Side-chain replacements in a minibinder for a DUF2958 protein

The target was a DUF2958 domain-containing protein from Alphaproteobacteria.

Target sequence: MQLVTAEILERLKLNNATKEGDHAPVVKFFTPWANATWLIVDIDKDDEDMMFGLCDLGLGEPELGYVLLSDLEDIRGPDDQHIERDLHFRGEHPISVYAHEARRARRVVAGD

Starting binder sequence: LSVKTAREFGRLLGFDEPSEASIGLLLVFEAWFRVQSARVGKPYTAEEVYDYPAENYSLEAVRRELRRVDQ

All structures and binding effects described here were computed, and none was measured.

The first trial, Arg68Leu in the binder's fourth helix, was predicted to impair binding. Arginine had only grazed the target's Ala34 and Asn35, and leucine made no lasting contact. A hydrophobic side chain may have been poorly suited to this edge of the interface.

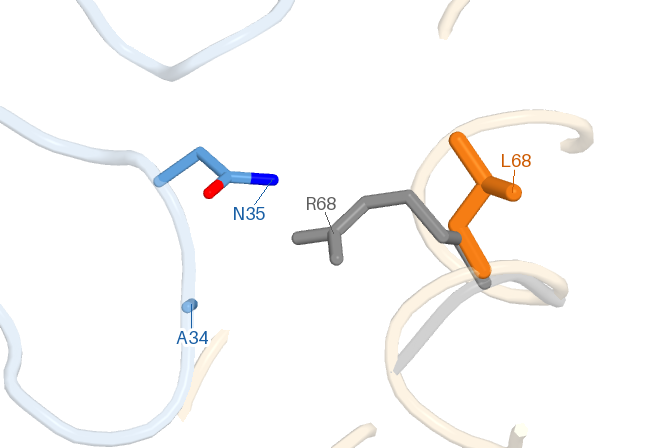
Arg68Leu near target Ala34 and Asn35, with the old side chain in gray, the new one in orange and target residues in blue. Here and below, any dashes link polar atoms that lie close in one sampled model; the description keeps to bonds found in a majority of the models.

Arg68Asp left predicted binding about the same. Aspartate also lost touch with target Ala34 and Asn35, so neither those contacts nor the positive charge seemed essential. The starting design remained the parent sequence.

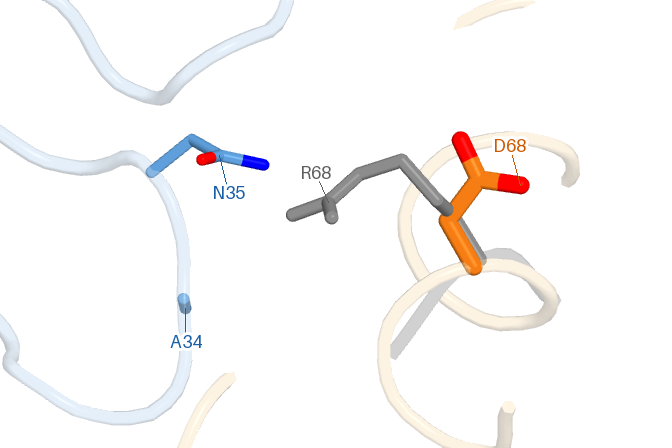
Arg68Asp beside target Ala34 and Asn35.

Leu27Val, in the second helix, made a far poorer predicted binder. Leucine had rested against target Ile75, whereas the variant could not be placed on the target with confidence. The shorter, branched valine may have fitted less well or weakened the helix.

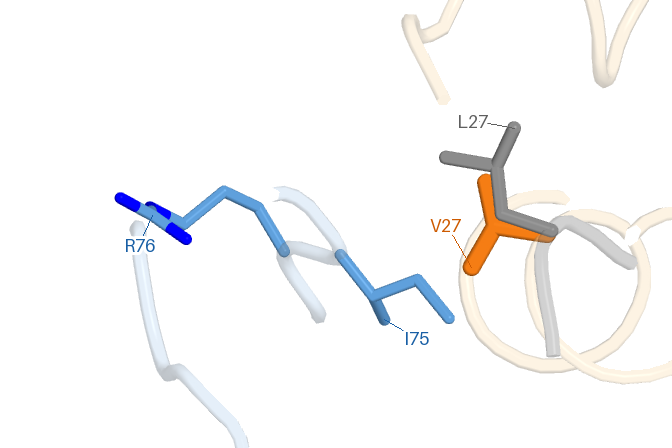
Leu27Val with target Ile75 and Arg76.

The calculation strongly disfavored Phe33Met/Tyr57Val/Arg68Lys. Phe33, in the second helix, had packed against target Leu57. The binder's loop residue Tyr57 had covered target Leu57, Leu59 and Glu61 and hydrogen-bonded to Glu63. None of the new residues held a contact, and binder Glu65 lost its hydrogen bond to target Asn35. Removing aromatic cover from the leucines was a plausible cause, though no replacement could be singled out.

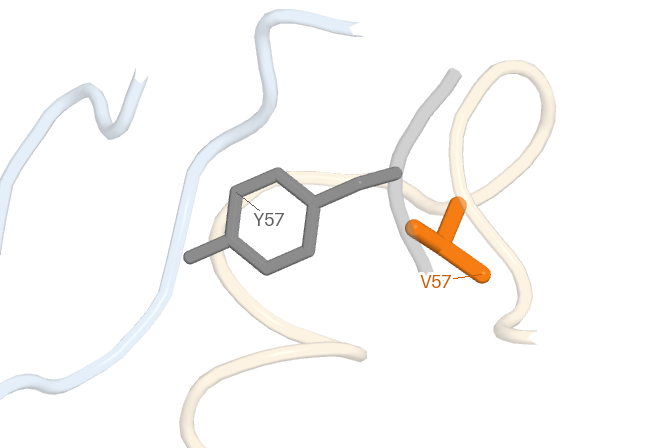
Tyr57Val, with the old binder laid onto the new pose and no target residue close enough to draw.

Glu65Met, in the fourth helix, was predicted to impair binding. Glutamate had hydrogen-bonded to target Asn35 while lying against Leu59. Methionine spread over target Leu57, Gly58 and Leu59, and binder Trp32 gained contact with target Trp38. The added packing apparently did not make up for the missing hydrogen bond.

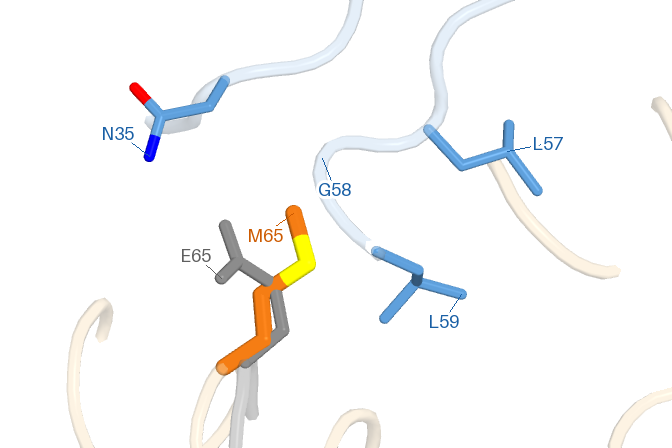
Glu65Met among target Asn35, Leu57, Gly58 and Leu59.

Leu1Arg/Phe29Met/Arg68Trp gave a poorer predicted binder. At the binder's N-terminus, arginine gave up leucine's packing against target Asp71 and Ile75. In the second helix, Met29 reached only target Leu59, where phenylalanine had also covered Leu57. Trp68 settled against target Asn35, but the hydrophobic contacts lost elsewhere may have mattered more.

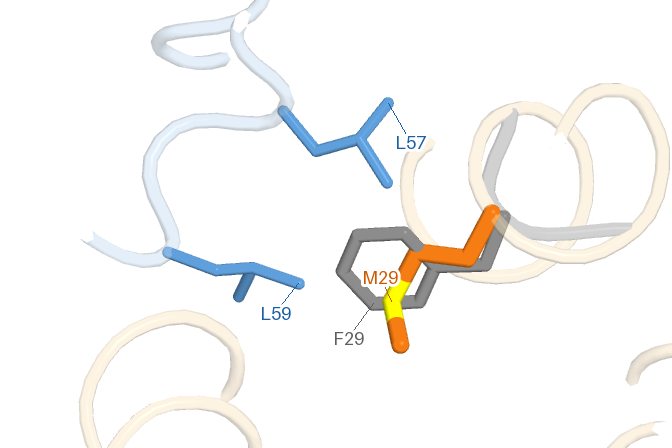
Phe29Met with target Leu57 and Leu59.

Phe29Ala/Phe33His/Glu65Lys was predicted to impair binding severely, and the variant had no reliable position on the target. It removed both phenylalanines from target Leu57 and reversed the charge of the residue that had bonded to Asn35. Any of these changes could have contributed, and the parent sequence was kept.

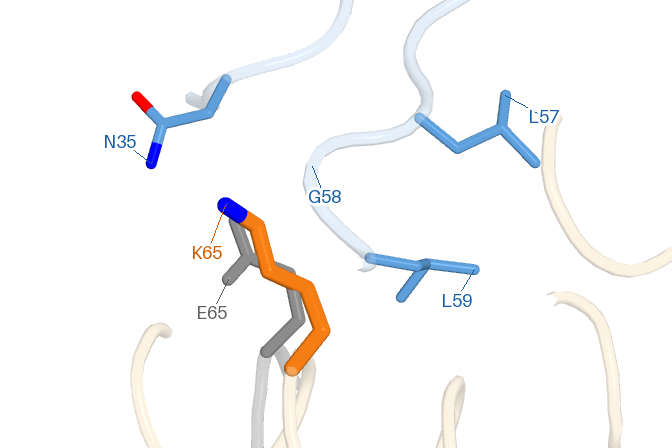
Glu65Lys near target Asn35, Leu57, Gly58 and Leu59, with the variant laid onto the earlier design's pose.

Glu17Asn/Trp32His/Ala61Asp was predicted to improve binding and became the parent sequence. In the second helix, His32 kept tryptophan's packing against target Cys55, Leu57 and Glu63 and its hydrogen bond to Glu63, but no longer reached Leu64 through Val67. The smaller, more polar ring may have been easier to accommodate. Loop position 17 stayed clear of the target. In the fourth helix, Asp61 brushed target Leu59, as alanine had, and also the oppositely charged Arg106. This trial alone could not divide the credit.

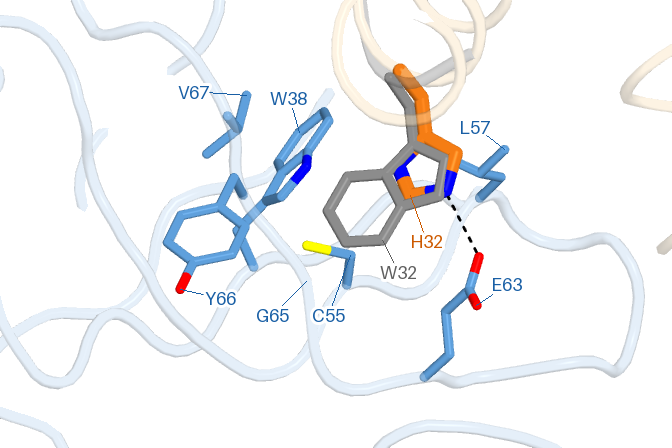
Trp32His with target Trp38, Cys55, Leu57, Glu63, Gly65, Tyr66 and Val67.

On this new parent sequence, Arg68Gln was disfavored by the calculation. Glutamine kept a faint contact with target Asn35 and lost the one with Ala34. Since aspartate had lost both without penalty, the contacts did not explain the result.

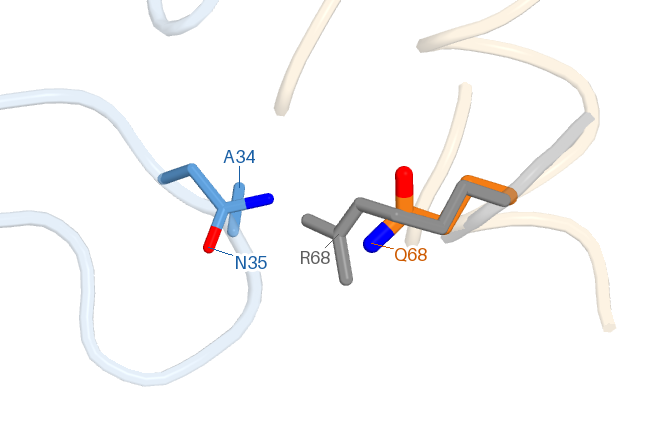
Arg68Gln next to target Ala34 and Asn35.

Glu30Met/Lys42Leu produced a better predicted binder, and both replacements were carried forward. Neither position 30, in the second helix, nor position 42, in a loop, held a target contact before or after. Binder Leu25, however, now packed against target Ala34. Exchanging charged side chains for hydrophobic ones may have acted indirectly, by adjusting the binder's own packing.

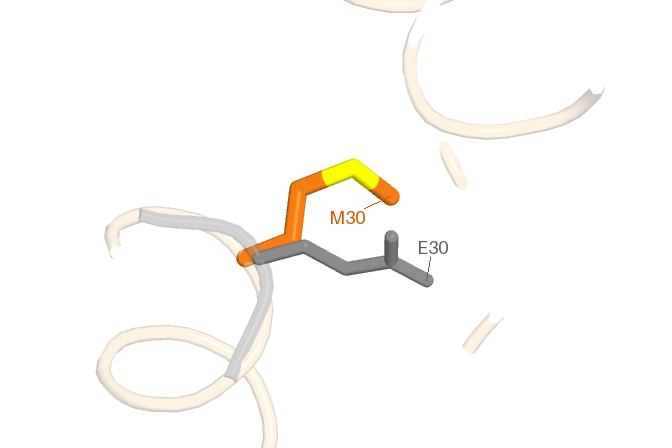
Glu30Met, with no target residue close enough to draw.

Arg68Tyr was predicted to impair binding and was set aside. The ring only skimmed target Asn35, where arginine had also reached Ala34. As with leucine, a more hydrophobic side chain seemed to find little to pack against here.

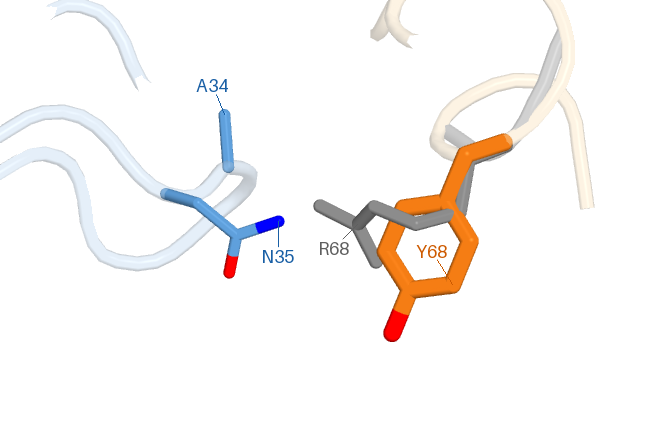
Arg68Tyr alongside target Ala34 and Asn35.

The calculation also disfavored Glu20Gln/Leu27Thr/Arg68Asn. In the second helix, Gln20 stayed against target Pro78 and removed a like charge near Asp79, but lost glutamate's hydrogen bond to the Asp79 backbone. Thr27 still met target Ile75, though with a smaller, more polar side chain, and Asn68 just grazed Asn35. Elsewhere, binder Glu65 gained packing against target Gly58, while His32 lost its packing against Glu63. The cost could not be assigned to one replacement.

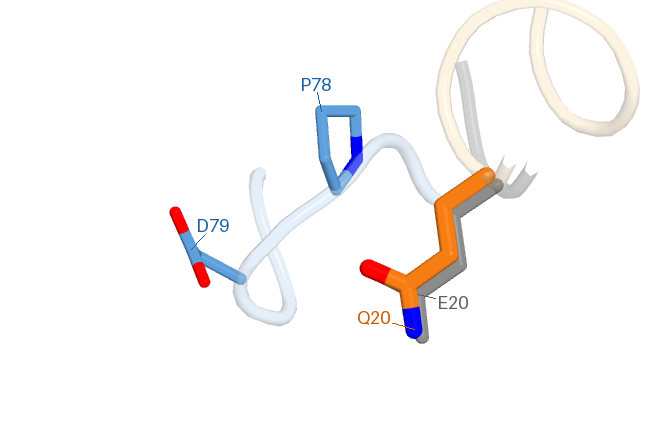
Glu20Gln with target Pro78 and Asp79.

Pro53Phe, in the third helix, was predicted to improve binding greatly and entered the parent sequence. Proline had made no lasting target contact, whereas phenylalanine packed against target Leu57 and Leu59. Binder His32 lost its contacts with target Cys55 and Glu63, including the hydrogen bond. Burying the leucines under another aromatic ring was probably worth more than those interactions.

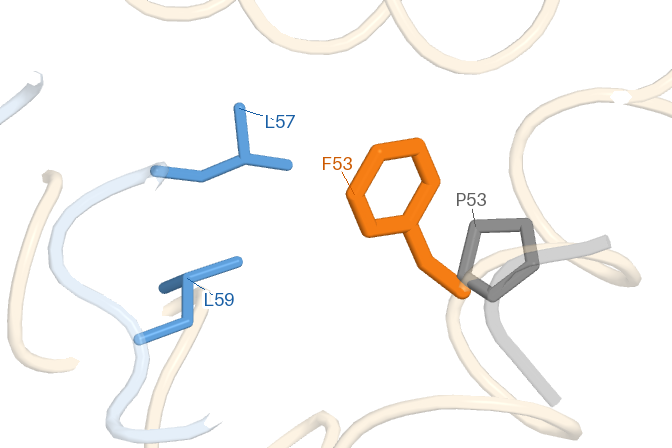
Pro53Phe with target Leu57 and Leu59.

Phe53Tyr/Arg68Gln made little difference to the calculation and was not adopted. Tyrosine covered the same target leucines, which suggested that either ring could serve, and Gln68 again only brushed target Asn35. Because glutamine alone had been disfavored earlier, offsetting effects could not be excluded.

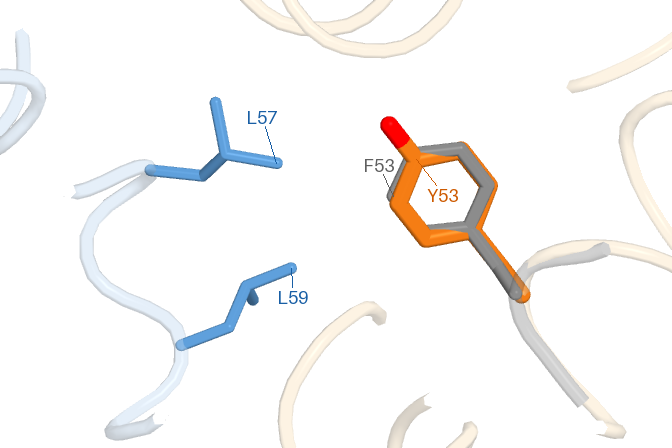
Phe53Tyr against target Leu57 and Leu59.

Arg11Lys/Asn17Glu/Asp61Ala was about as good a predicted binder as the parent sequence, which was retained. Position 11, in the first helix, and position 17 made no lasting target contact with either side chain. Ala61 still grazed target Leu59 but not Arg106, and binder Glu20 lost its hydrogen bond to the target's Asp79 backbone. Neither interaction appeared to count for much.

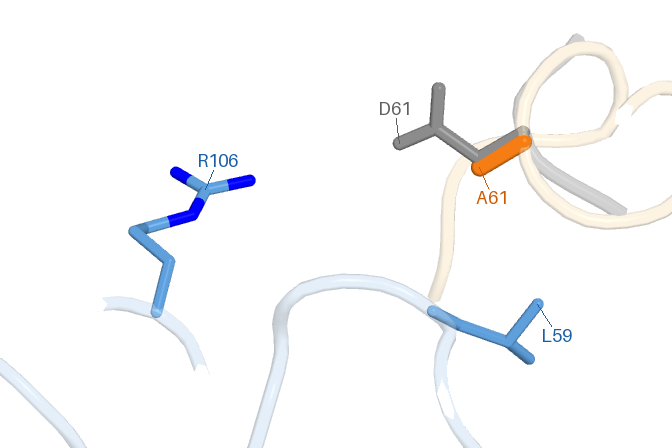
Asp61Ala near target Leu59 and Arg106.

Asn17Glu/Asp61Ala, with Arg11 left in place, likewise had no clear effect on predicted binding and was not kept. Position 17 remained out of contact, and Ala61 again lost the light touch on target Arg106. Restoring these starting residues at no evident cost pointed to Trp32His as the likely source of the earlier joint gain, although the surrounding sequence had since changed.

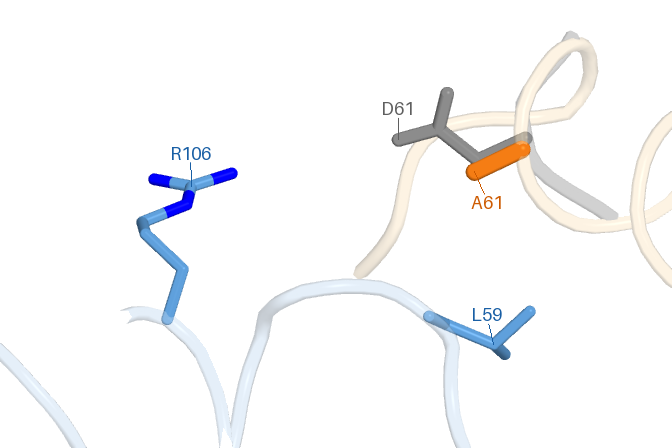
Asp61Ala with target Leu59 and Arg106.

The best design overall carried Glu17Asn/Glu30Met/Trp32His/Lys42Leu/Pro53Phe/Ala61Asp. It was a far better predicted binder than the starting design, and its interface was modelled with confidence.

Final binder sequence: LSVKTAREFGRLLGFDNPSEASIGLLLVFMAHFRVQSARVGLPYTAEEVYDYFAENYSLEDVRRELRRVDQ

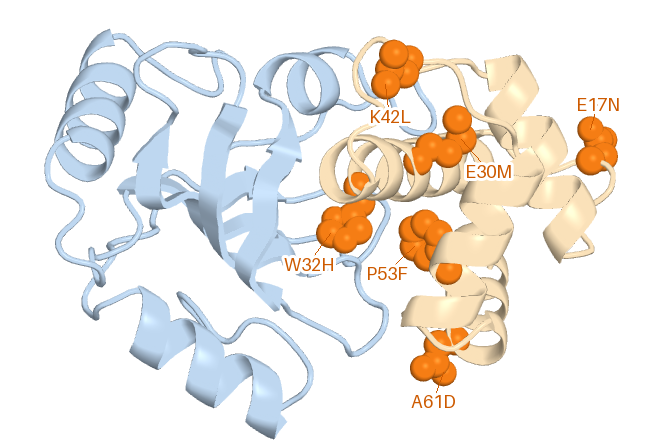
The whole final complex, with the target in pale blue, the binder in pale orange and side chains that differ from the start as orange spheres.

Above all, the predictions favored aromatic cover for the target's Leu57 and Leu59. Binder Phe29, Phe53 and Tyr57 supplied it, helped by His32 and Val62, and tyrosine also appeared acceptable at 53. A second hydrophobic patch, around target Ile75 and Trp38, was met by binder Leu1, Leu27 and Val28, with leucine preferred to valine at 27. Binder Val35 and Val40 lay against target Leu68, and Leu25 and Val69 against target Ala34.

Among polar interactions, the predictions favored glutamate over methionine at binder position 65, where it bonded to target Asn35. Binder Arg34 formed a salt bridge with target Asp71, and Gln36 bonded to the backbone of target Tyr66, but neither was varied. Away from direct contact, Met30 and Leu42 were favored as a pair, while positions 11, 17 and 61 tolerated the residues tried.

The calculation argued against shortening Leu27, against combinations that stripped aromatic rings from the target's leucines, and against leucine, tyrosine or a lone glutamine replacement at binder position 68, where the charged arginine and aspartate fared best.